User: The target is CobY, a predicted adenosylcobinamide-phosphate guanylyltransferase from an archaeon of the TACK group (possibly only one domain of it). The binder is a nanobody, and residues are numbered sequentially along each chain.
Target sequence: MNVIIMAGGRGSRLGYLEKPLVEVCGRPMVDGVLRAAAAVEEPILCTSPFVPNVERLYCGSLRCVRGSGDYVSDLGTALEAVGVPALVLPADMPFLDHGIRELRRFVDMALESRAQVITLNVCRHGRCYQPGVSVFRMPSGEWEDIHILWRAALMDVDDPGDLEEARGYCGITEEGRPEG
Starting binder sequence: EVQLQASGGGFVQPGGSLRLSCAASGYTDRILGYGWFRQAPGKEREFVSAIRLLLGPSTYYADSVKGRFTISRDNSKNTVYLQMNSLRAEDTATYYCAPRGPGVRSSTTGGLDYWGQGTQVTVSS

Backbone model:
Amino acid sequence: MNVIIMAGGRGSRLGYLEKPLVEVCGRPMVDGVLRAAAAVEEPILCTSPFVPNVERLYCGSLRCVRGSGDYVSDLGTALEAVGVPALVLPADMPFLDHGIRELRRFVDMALESRAQVITLNVCRHGRCYQPGVSVFRMPSGEWEDIHILWRAALMDVDDPGDLEEARGYCGITEEGRPEG
Amino acid sequence: EVQLQASGGGFVQPGGSLRLSCAASGYTDRILGYGWFRQAPGKEREFVSAIRLLLGPSTYYADSVKGRFTISRDNSKNTVYLQMNSLRAEDTATYYCAPRGPGVRSSTTGGLDYWGQGTQVTVSS
């Protein structure tokens, strides 16, 4: 199973920051995703000209595929360079390394599906969203949604409100959970 | 957030035609594709057609509609169309459009899909 992390976005909702490097609980958000990905397979990092510091910090030790910064075309380029089956992850799930069991279960269900593209949906208070976690068994074909109840480990950070919420979990982690 | 609105339904005789529209608004830059689905009363929602944008545009159809239905997209308007020809009574349903991609949110409890309101198609003599 190939693993691709989509880290080349512009971060416009967070004021032009390199979003993967935004810190939550004393580390870049991408570090939680990298640790979770490594539990499956050494990841390949999809970057762009908009994330020069991501490239400087990570592409010396990880394989990187540079895209344009346009998500749809960059995902296509990464899938062509890497091949299927591939697990695609976003770079903005700061606590995904606390959700490795959920991630592995999703991958297992996805590999047993008859569909070609399997997408994680995370559901909270009767509402669901797609954080950008997908298994591509084929680059095209029928798609399927898998639904999981929300846990803090599965949150993504898209805007300042999400960031404030994410940082609220740092105290709980320090008080009640192993450091990780 | 992505918002979708399906429209263009109506009442038509067997053999007739209708064109459905699905307008998308909001954060559409991560949409990887659009799908049309339908649900008749008392039946489960079923796939009708999809257009996928990844690795160049491609179209997909359920076997029951191949050769009769055509999906298309107008990039300038963020609008997807379903041209339905040679309509049959079994095509009677509420038709929904749904996006696919990261950051897509659902507003439906239990459905977990981002469907919006559907549009009714009724085919009857």
């Amino acid at each position: 199973m190939n693993v691709i992390i989509m880290a080349g976005g512009r971060g416009s909702r967070l004021g032009y920051l390199e979003k993967p490097l935004v810190e939550v609980c004393g580390r870049p958000m991408v570090d939680g995703v990298l640790r979770a990905a490594a539990a499956v397979e050494e990841p390949i990092l999809c970057t762009s000209p908009f994330v020069p510091n991501v490239e400087r910090l990570y592409c010396g030790s990880l394989r990187c595929v540079r895209g344009s910064g346009d998500y749809v075309s960059d995902l296509g380029t990464a899938l062509e360079a890497v091949g299927v089956p591939a697990l695609v992850l976003p770079a903005d799930m700061p606590f995904l390394d606390h959700g490795i069991r959920e991630l592995r279960r999703f991958v297992d269900m996805a590999l047993e599906s008859r569909a070609q593209v399997i997408t994680l949906n995370v559901c909270r208070h009767g509402r669901c969203y797609q954080p950008g976690v997908s298994v591509f068994r084929m680059p095209s074909g029928e798609w399927e949604d898998i639904h999981i109840l929300w846990r803090a480990a599965l949150m993504d950070v898209d805007d300042p409100g999400d960031l404030e919420e994410a940082r609220g979990y740092c105290g709980i982690t320090e008080e009640g959970r192993p450091e990780g | 957030e992505v918002q979708l609105q399906a429209s263009g339904g109506g009442f038509v005789q067997p053999g007739g035609s209708l064109r459905l529209s699905c307008a998308a608004s909001g954060y559409t830059d991560r949409i990887l594709g659009y799908g049309w689905f339908r649900q008749a009363p008392g039946k489960e929602r079923e796939f009708v057609s999809a257009i996928r944008l990844l690795l160049g545009p491609s179209t997909y159809y359920a076997d029951s509609v191949k050769g009769r239905f055509t999906i298309s997209r107008d990039n300038s308007k963020n609008t997807v169309y379903l041209q339905m020809n040679s309509l049959r009574a079994e095509d009677t349903a509420t038709y929904y459009c749904a996006p696919r991609g990261p950051g897509v949110r659902s507003s439906t409890t239990g459905g977990l899909d981002y469907w919006g309101q559907g549009t009714q198609v009724t085919v009857s003599s």

Expert: Every structure and verdict here is a model's computed view of the interface; none is a laboratory measurement.

User: A basic question first: what does G33Q, in CDR1, do to affinity for the target?

Expert: Raises it, by prediction, so Q33 joins the parent sequence. G33 has no steady target contact, while Q33 just reaches the target's W143. That is a small gain, and R105 loses its salt bridge with target D158 as the pose shifts. The contacts alone don't explain the improvement.

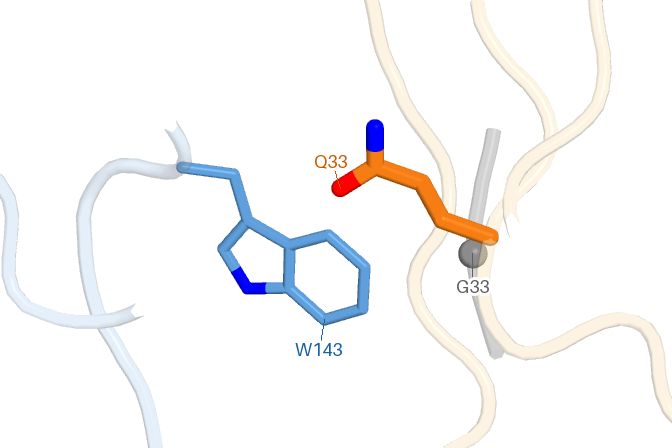
G33Q beside target residue W143, with the old side chain gray, the new one orange and the target blue. Throughout, dashed lines are the polar contacts of just the one model drawn; the text follows the consensus of the predictions, so the two can differ.

User: We are deciding which designs to keep. Should R100W+V104L+T108L, all in CDR3, bind worse than the parent sequence?

Expert: Yes, worse than the parent is the prediction, so the parent stays. R100 packs on the target's W143 and forms a salt bridge with its D145. W100 instead packs on V117, T119, F136 and W143, giving up the charge pair. L104 keeps only part of V104's backbone pairing with target Q130, and L108 trades T108's contacts with C123, C128 and H147 for R127. Losing the salt bridge may matter, but the three mutations can't be separated.

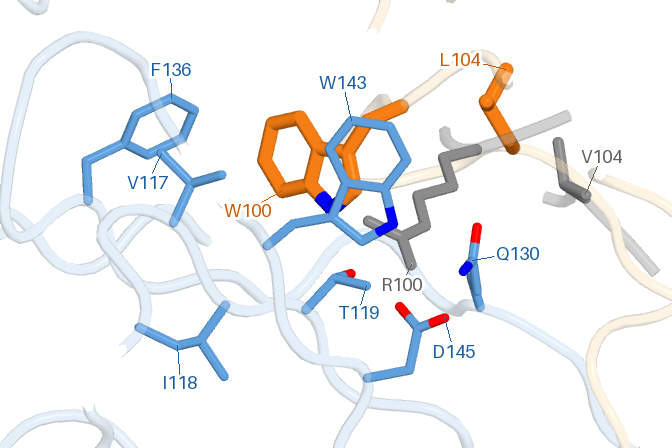
R100W and V104L near target residues V117, T119, Q130, F136, W143 and D145.

User: Is the L54F+P99Y+Y114H candidate a weaker or stronger partner for the target? The first mutation is in CDR2, the others in CDR3.

Expert: Weaker, it appears, and by a wide predicted margin; the parent is unchanged. L54 packs on the target's L75 and F136, whereas the bulkier F54 sits on V72, G76 and L79. Y99 only grazes Q130 and W143, though H114 gains a hydrogen bond to D145. Elsewhere, S106 loses its backbone pairing with target C128, and R52 loses its hydrogen bond to the backbone of G141. Those losses fit the result without showing which mutation is responsible.

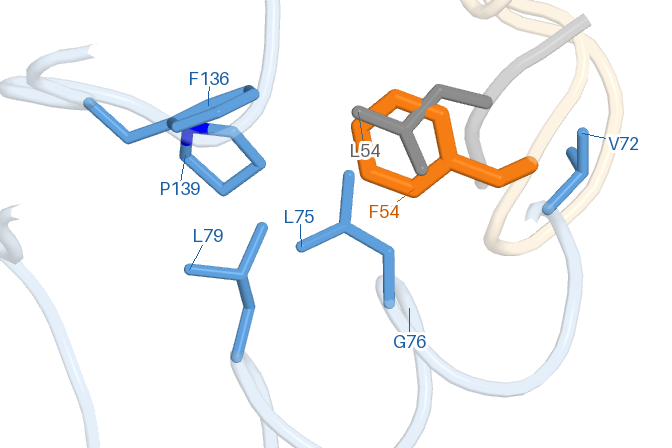
L54F among target residues V72, L75, G76, L79 and F136.

User: Classify I31T+R52Y+S106K, one mutation in each CDR: affinity-enhancing, affinity-reducing or neutral?

Expert: Affinity-reducing, in the model's view, so it is not carried forward. T31 brushes the target's V72 just as I31 does. Y52 keeps R52's hydrogen bond to the backbone of G141 and its packing on W143, and adds S140 and G141. K106 gains a salt bridge with D158 but loses S106's backbone pairing with C128. That lost pairing is a possible cause, though the mutations were only tried together.

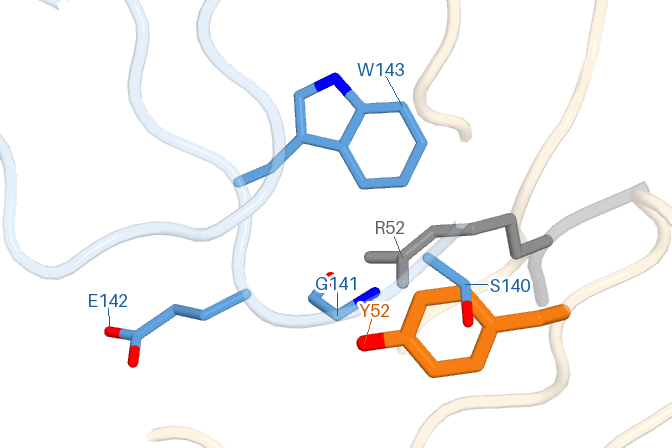
R52Y near target residues S140, G141, E142 and W143.

User: And L55V, in CDR2: what does it do to affinity?

Expert: Reduces it, according to the prediction, and the parent stays. L55 packs on the target's G76, E80 and P139; V55 keeps only P139. Both side chains are greasy, so the likely reason is size: valine is shorter and fills less of this spot.

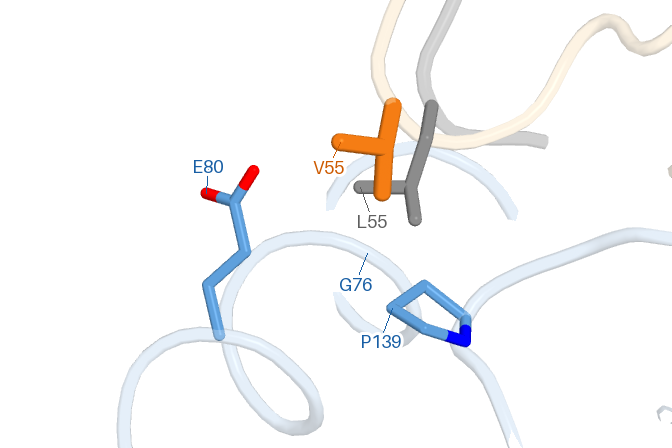
L55V beside target residues G76, E80 and P139.

User: Would the P102A variant, in CDR3, be expected to bind worse than the parent sequence?

Expert: No, it is predicted to bind better, and A102 enters the parent. P102 packs on the target's Y71 and G132, and A102 keeps only Y71. Meanwhile, R105 gains salt bridges with the target's D156 and D162. The smaller residue may let that arginine settle among the acidic side chains, which would outweigh the lost packing.

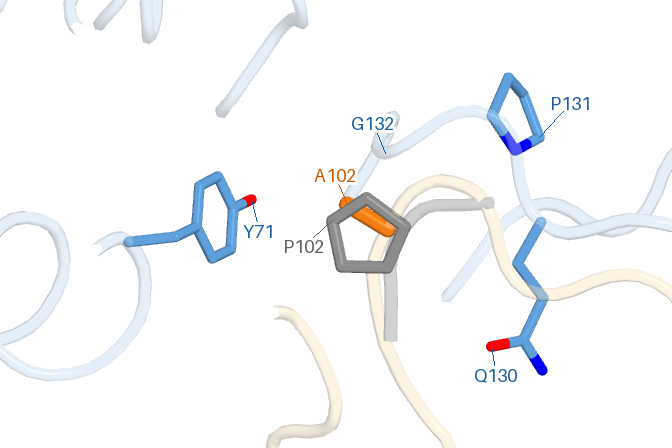
P102A near target residues Y71, Q130, P131 and G132.

User: Does S106Y, also in CDR3, make a weaker or stronger partner?

Expert: Apparently neither: the predicted binding is about the same, and the parent keeps S106. Serine offers the target only its backbone pairing with C128. Y106 keeps that, packs on C128 and adds hydrogen bonds to N121 and H147. The contacts look richer, yet they don't explain why the prediction fails to improve.

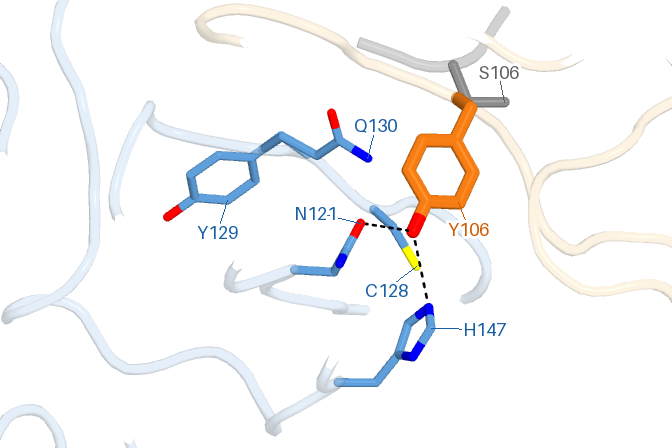
S106Y among target residues N121, C128, Y129, Q130 and H147.

User: How would you classify Q33K, which puts a positive charge at the CDR1 position changed earlier?

Expert: Affinity-reducing, and strongly so by prediction; Q33 stays. Both side chains pack on the target's W143, so the direct contact survives. Around it, R52 loses its hydrogen bond to the backbone of G141 and Y60 loses its packing there. One plausible reason is charge: the binder's R52 and R100 already crowd W143, and a lysine adds a third positive group.

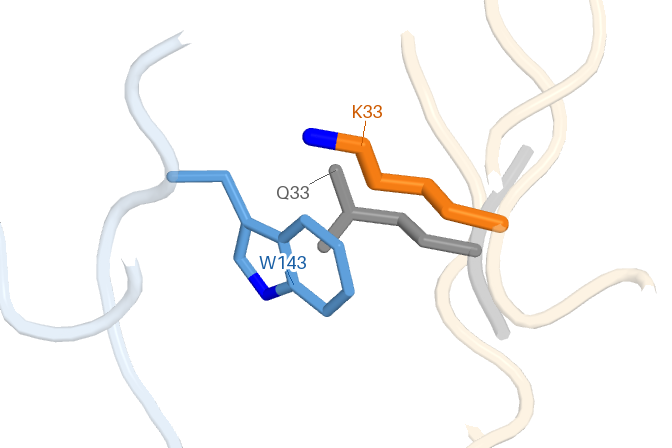
Q33K beside target residue W143.

User: What does R52N+V104I+G110N do to affinity? That is one mutation in CDR2 and two in CDR3.

Expert: Raises it, the model predicts, so all three enter the parent. N52 keeps R52's hydrogen bond to the backbone of target G141 and replaces packing on W143 with a hydrogen bond to it. I104 keeps V104's backbone pairing with Q130 and its packing there. N110 merely grazes G126, where G110 has no steady contact. L54 also gains packing on V72. The improvement belongs to the set, since nothing here separates the three.

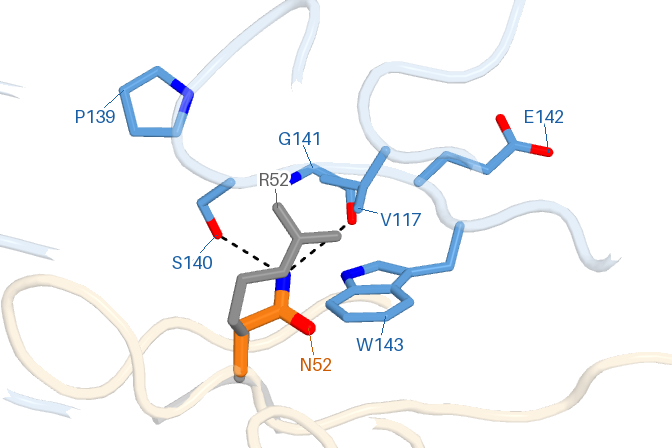
R52N near target residues P139, S140, G141, E142 and W143.

User: Should I104G+T108Y+D113N, all in CDR3, bind worse than this new parent?

Expert: Yes, far worse in the prediction, and the parent stands. G104 loses both the backbone pairing with target Q130 and the packing on it, leaving only faint contacts. Y108 has only light contacts, as T108 does, and position 113 has no steady contact either way. R30 also loses its salt bridge with D158. The loss of I104's hold on Q130 is a natural suspect, but this candidate doesn't prove it.

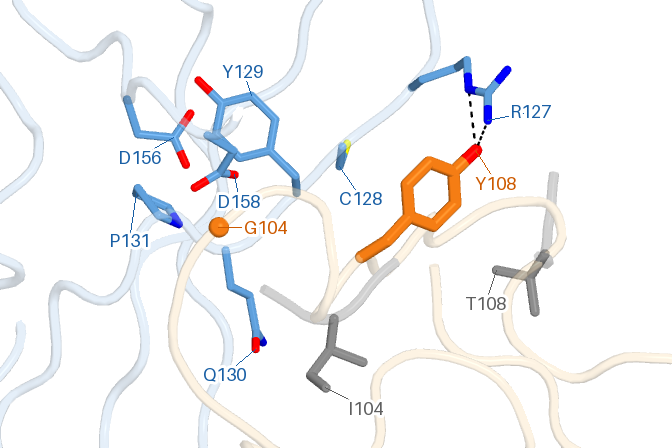
I104G and T108Y near target residues R127, C128, Y129, Q130, P131, D156 and D158, with the old binder laid onto the new pose.

User: Is N110G, which restores the starting glycine, a weaker or stronger partner?

Expert: Neither, it seems: predicted binding is about the same, and the parent keeps N110. The asparagine only grazes the target's G126, and the glycine has no steady contact, so little is lost. This also suggests that N110 contributed little to the earlier three-part gain.

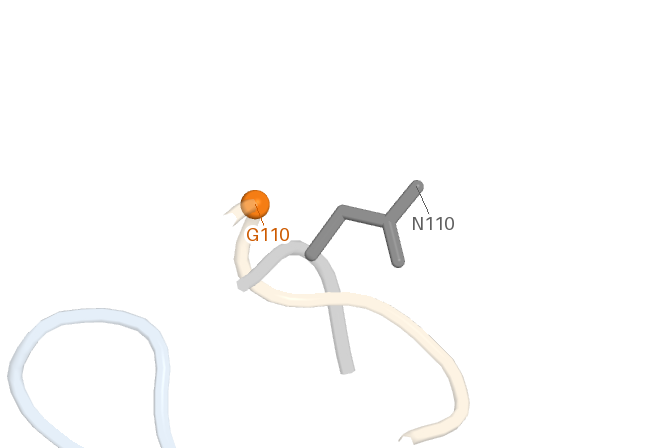
N110G, with no target residue close enough to be drawn.

User: Classify I104S, a small polar residue in place of a greasy one.

Expert: Affinity-reducing, by a large predicted margin; I104 stays. I104 pairs with target Q130 through its backbone and packs on it. S104 loses both and gains a hydrogen bond to D158, while R30 loses its salt bridge with that same aspartate. As a lone mutation, this ties the loss to position 104. Serine is probably too small and polar to replace the isoleucine.

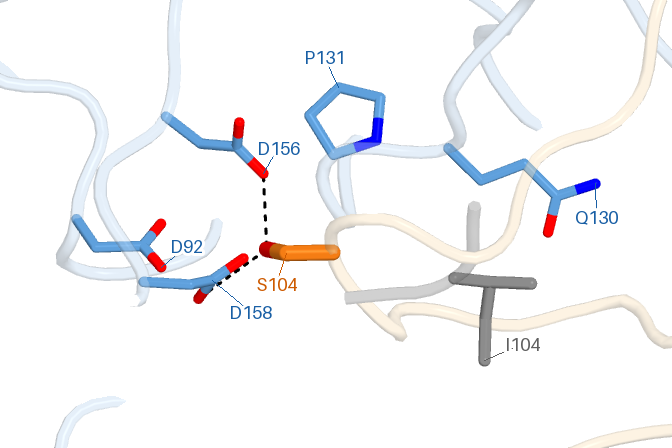
I104S near target residues D92, Q130, P131, D156 and D158, with the old binder laid onto the new pose.

User: S106Y returns here with company. What does S106Y+T108L+D113A do to affinity?

Expert: Raises it, by prediction, and the trio joins the parent. Y106 again keeps the backbone pairing with target C128, packs on it and hydrogen-bonds to N121 and H147. L108 gains backbone pairing with G126 and packs on G126 and C128, where T108 only brushed the target. A113, like D113, has no steady contact. S106Y alone made little difference in an earlier parent, so the partners or the changed background may matter; the contacts can't say which.

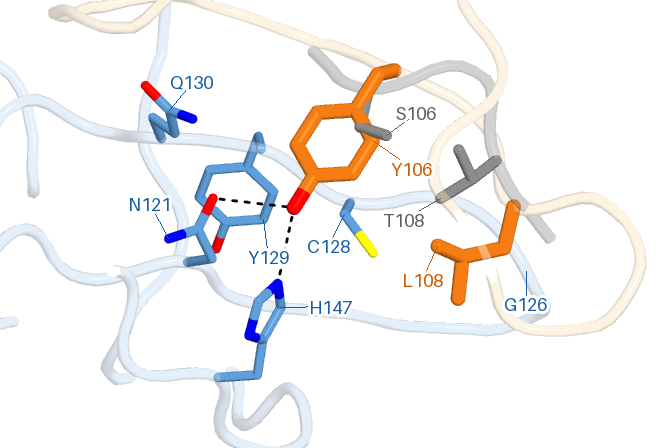
S106Y and T108L among target residues N121, G126, C128, Y129, Q130 and H147.

User: Would D29L+N52Q+Y106N, one mutation per CDR, be expected to bind worse than the parent?

Expert: Yes, far worse is the prediction, so none is kept. L29 touches the target as lightly as D29 does. Q52 swaps N52's hydrogen bonds to W143 and the backbone of G141 for one to the backbone of P139, plus packing on S140. N106 loses Y106's hydrogen bonds, backbone pairing and packing, leaving a faint touch on C128. The losses at 52 and 106 both fit the drop, and their shares are unknown.

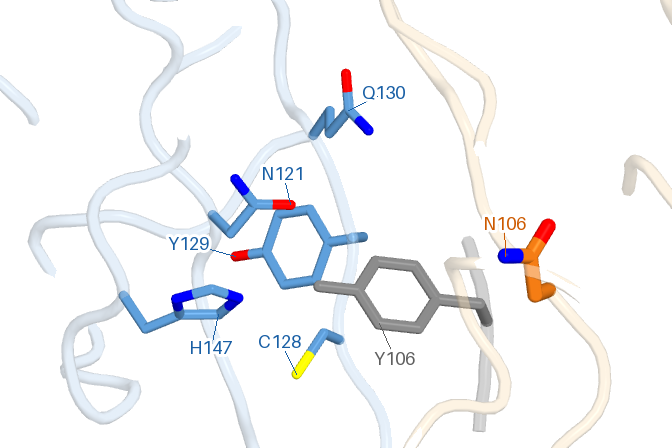
Y106N among target residues N121, C128, Y129, Q130 and H147.

User: Is L32Y+Q33E+R105F a weaker or stronger partner? Two mutations are in CDR1 and one is in CDR3.

Expert: Weaker, it appears from the prediction, and the parent holds. Y32 keeps packing on the target's V72 and L75 and gains F136 and a hydrogen bond to T119, but loses Y71 and W143. E33 still packs on W143. F105 packs on Y129 but gives up R105's salt bridges with D156, D158 and D162. Losing that positive charge is a reasonable suspect, not an isolated cause.

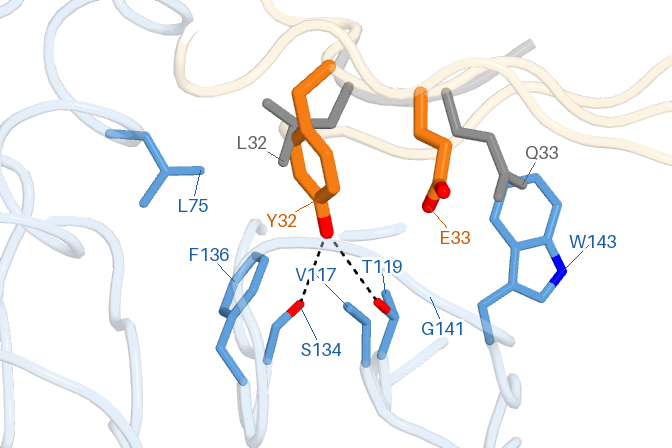
L32Y and Q33E near target residues L75, T119, F136, G141 and W143.

User: How do you classify N52R+A102P+L108T, which returns three positions to their starting residues?

Expert: Affinity-reducing, with a large predicted drop; the parent is kept. R52 holds the backbone of target G141 but packs on W143 instead of hydrogen-bonding to it. P102 regains G132 alongside Y71. T108 keeps the backbone pairing with G126 but loses the packing on G126 and C128. R30 also loses its salt bridge with D158. P102A helped by itself earlier, which fits, but the blame here can't be divided.

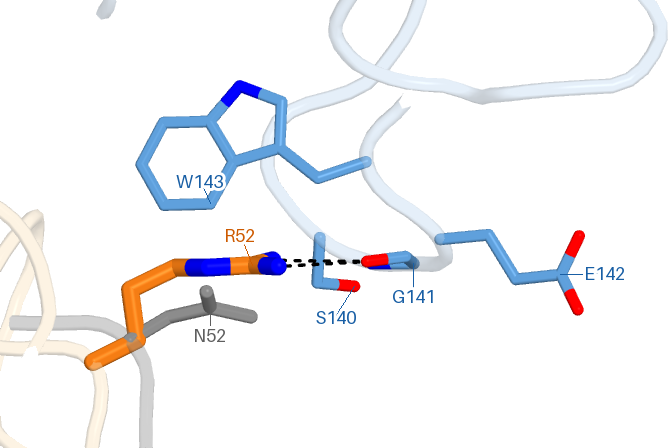
N52R near target residues S140, G141, E142 and W143.

User: What does I31L+L32P+P99S do to affinity, with two mutations in CDR1 and one in CDR3?

Expert: Reduces it drastically, by prediction, and the parent remains. In the parent, L32 packs on the target's Y71, V72, L75 and W143, while I31 and P99 make only light contacts. With the trio, the model no longer settles on a reliable docked arrangement, so there are no new contacts to interpret. Proline's rigidity at 32 is one possible cause, untested by itself.

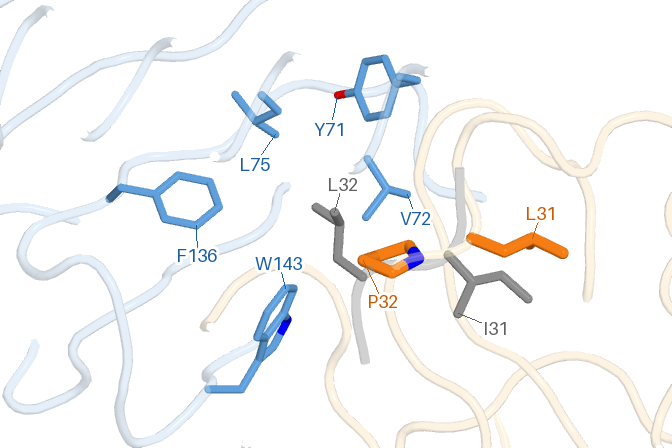
I31L and L32P near target residues Y71, V72, L75, F136 and W143.

User: Which sequence is the overall best, and how does it compare with the start?

Expert: The candidate that added S106Y+T108L+D113A, predicted to bind far better than the start. It also carries G33Q, R52N, P102A, V104I and G110N.
Final binder sequence: EVQLQASGGGFVQPGGSLRLSCAASGYTDRILQYGWFRQAPGKEREFVSAINLLLGPSTYYADSVKGRFTISRDNSKNTVYLQMNSLRAEDTATYYCAPRGAGIRYSLTNGLAYWGQGTQVTVSS

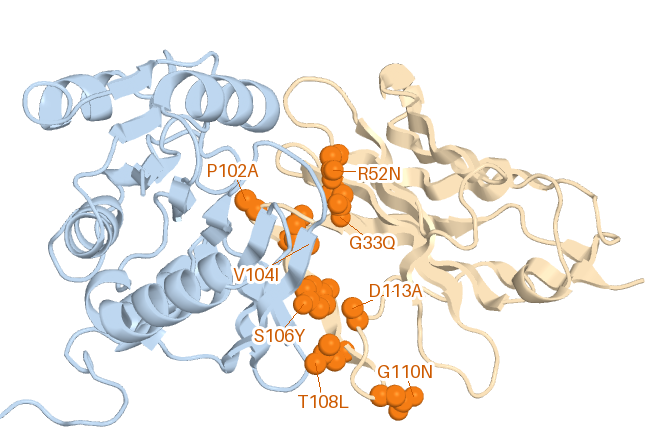
The whole final complex, with the target pale blue, the binder pale orange and the side chains that differ from the start as orange spheres.

User: So what does this target want from a binder?

Expert: The predictions favor greasy side chains at 32, 54 and 55, over the target's V72, L75 and G76. Leucine is the best residue tried at each; the shortening at 55 was costly by itself, while the changes at 32 and 54 were tested only in groups.

Around W143, they favor an uncharged polar residue at 33, where glutamine helped and lysine hurt badly. N52 suits the same area, though its benefit was never isolated. Arginines at 100 and 105 match the target's acidic D145, D156, D158 and D162; replacing either came with predicted losses, always alongside other mutations.

Along the target's strand at C128 and Q130, backbone pairing recurs in the better designs. Position 104 wants a greasy side chain such as isoleucine, and serine there is clearly disfavored. Small alanine suits 102. Y106 and L108 look favorable together, but Y106 alone was neutral. Position 110 hardly matters.

What to avoid, then, is extra positive charge at 33, a shortened side chain at 55, and a small polar one at 104. More contacts did not always mean a better prediction, so each idea is worth testing alone.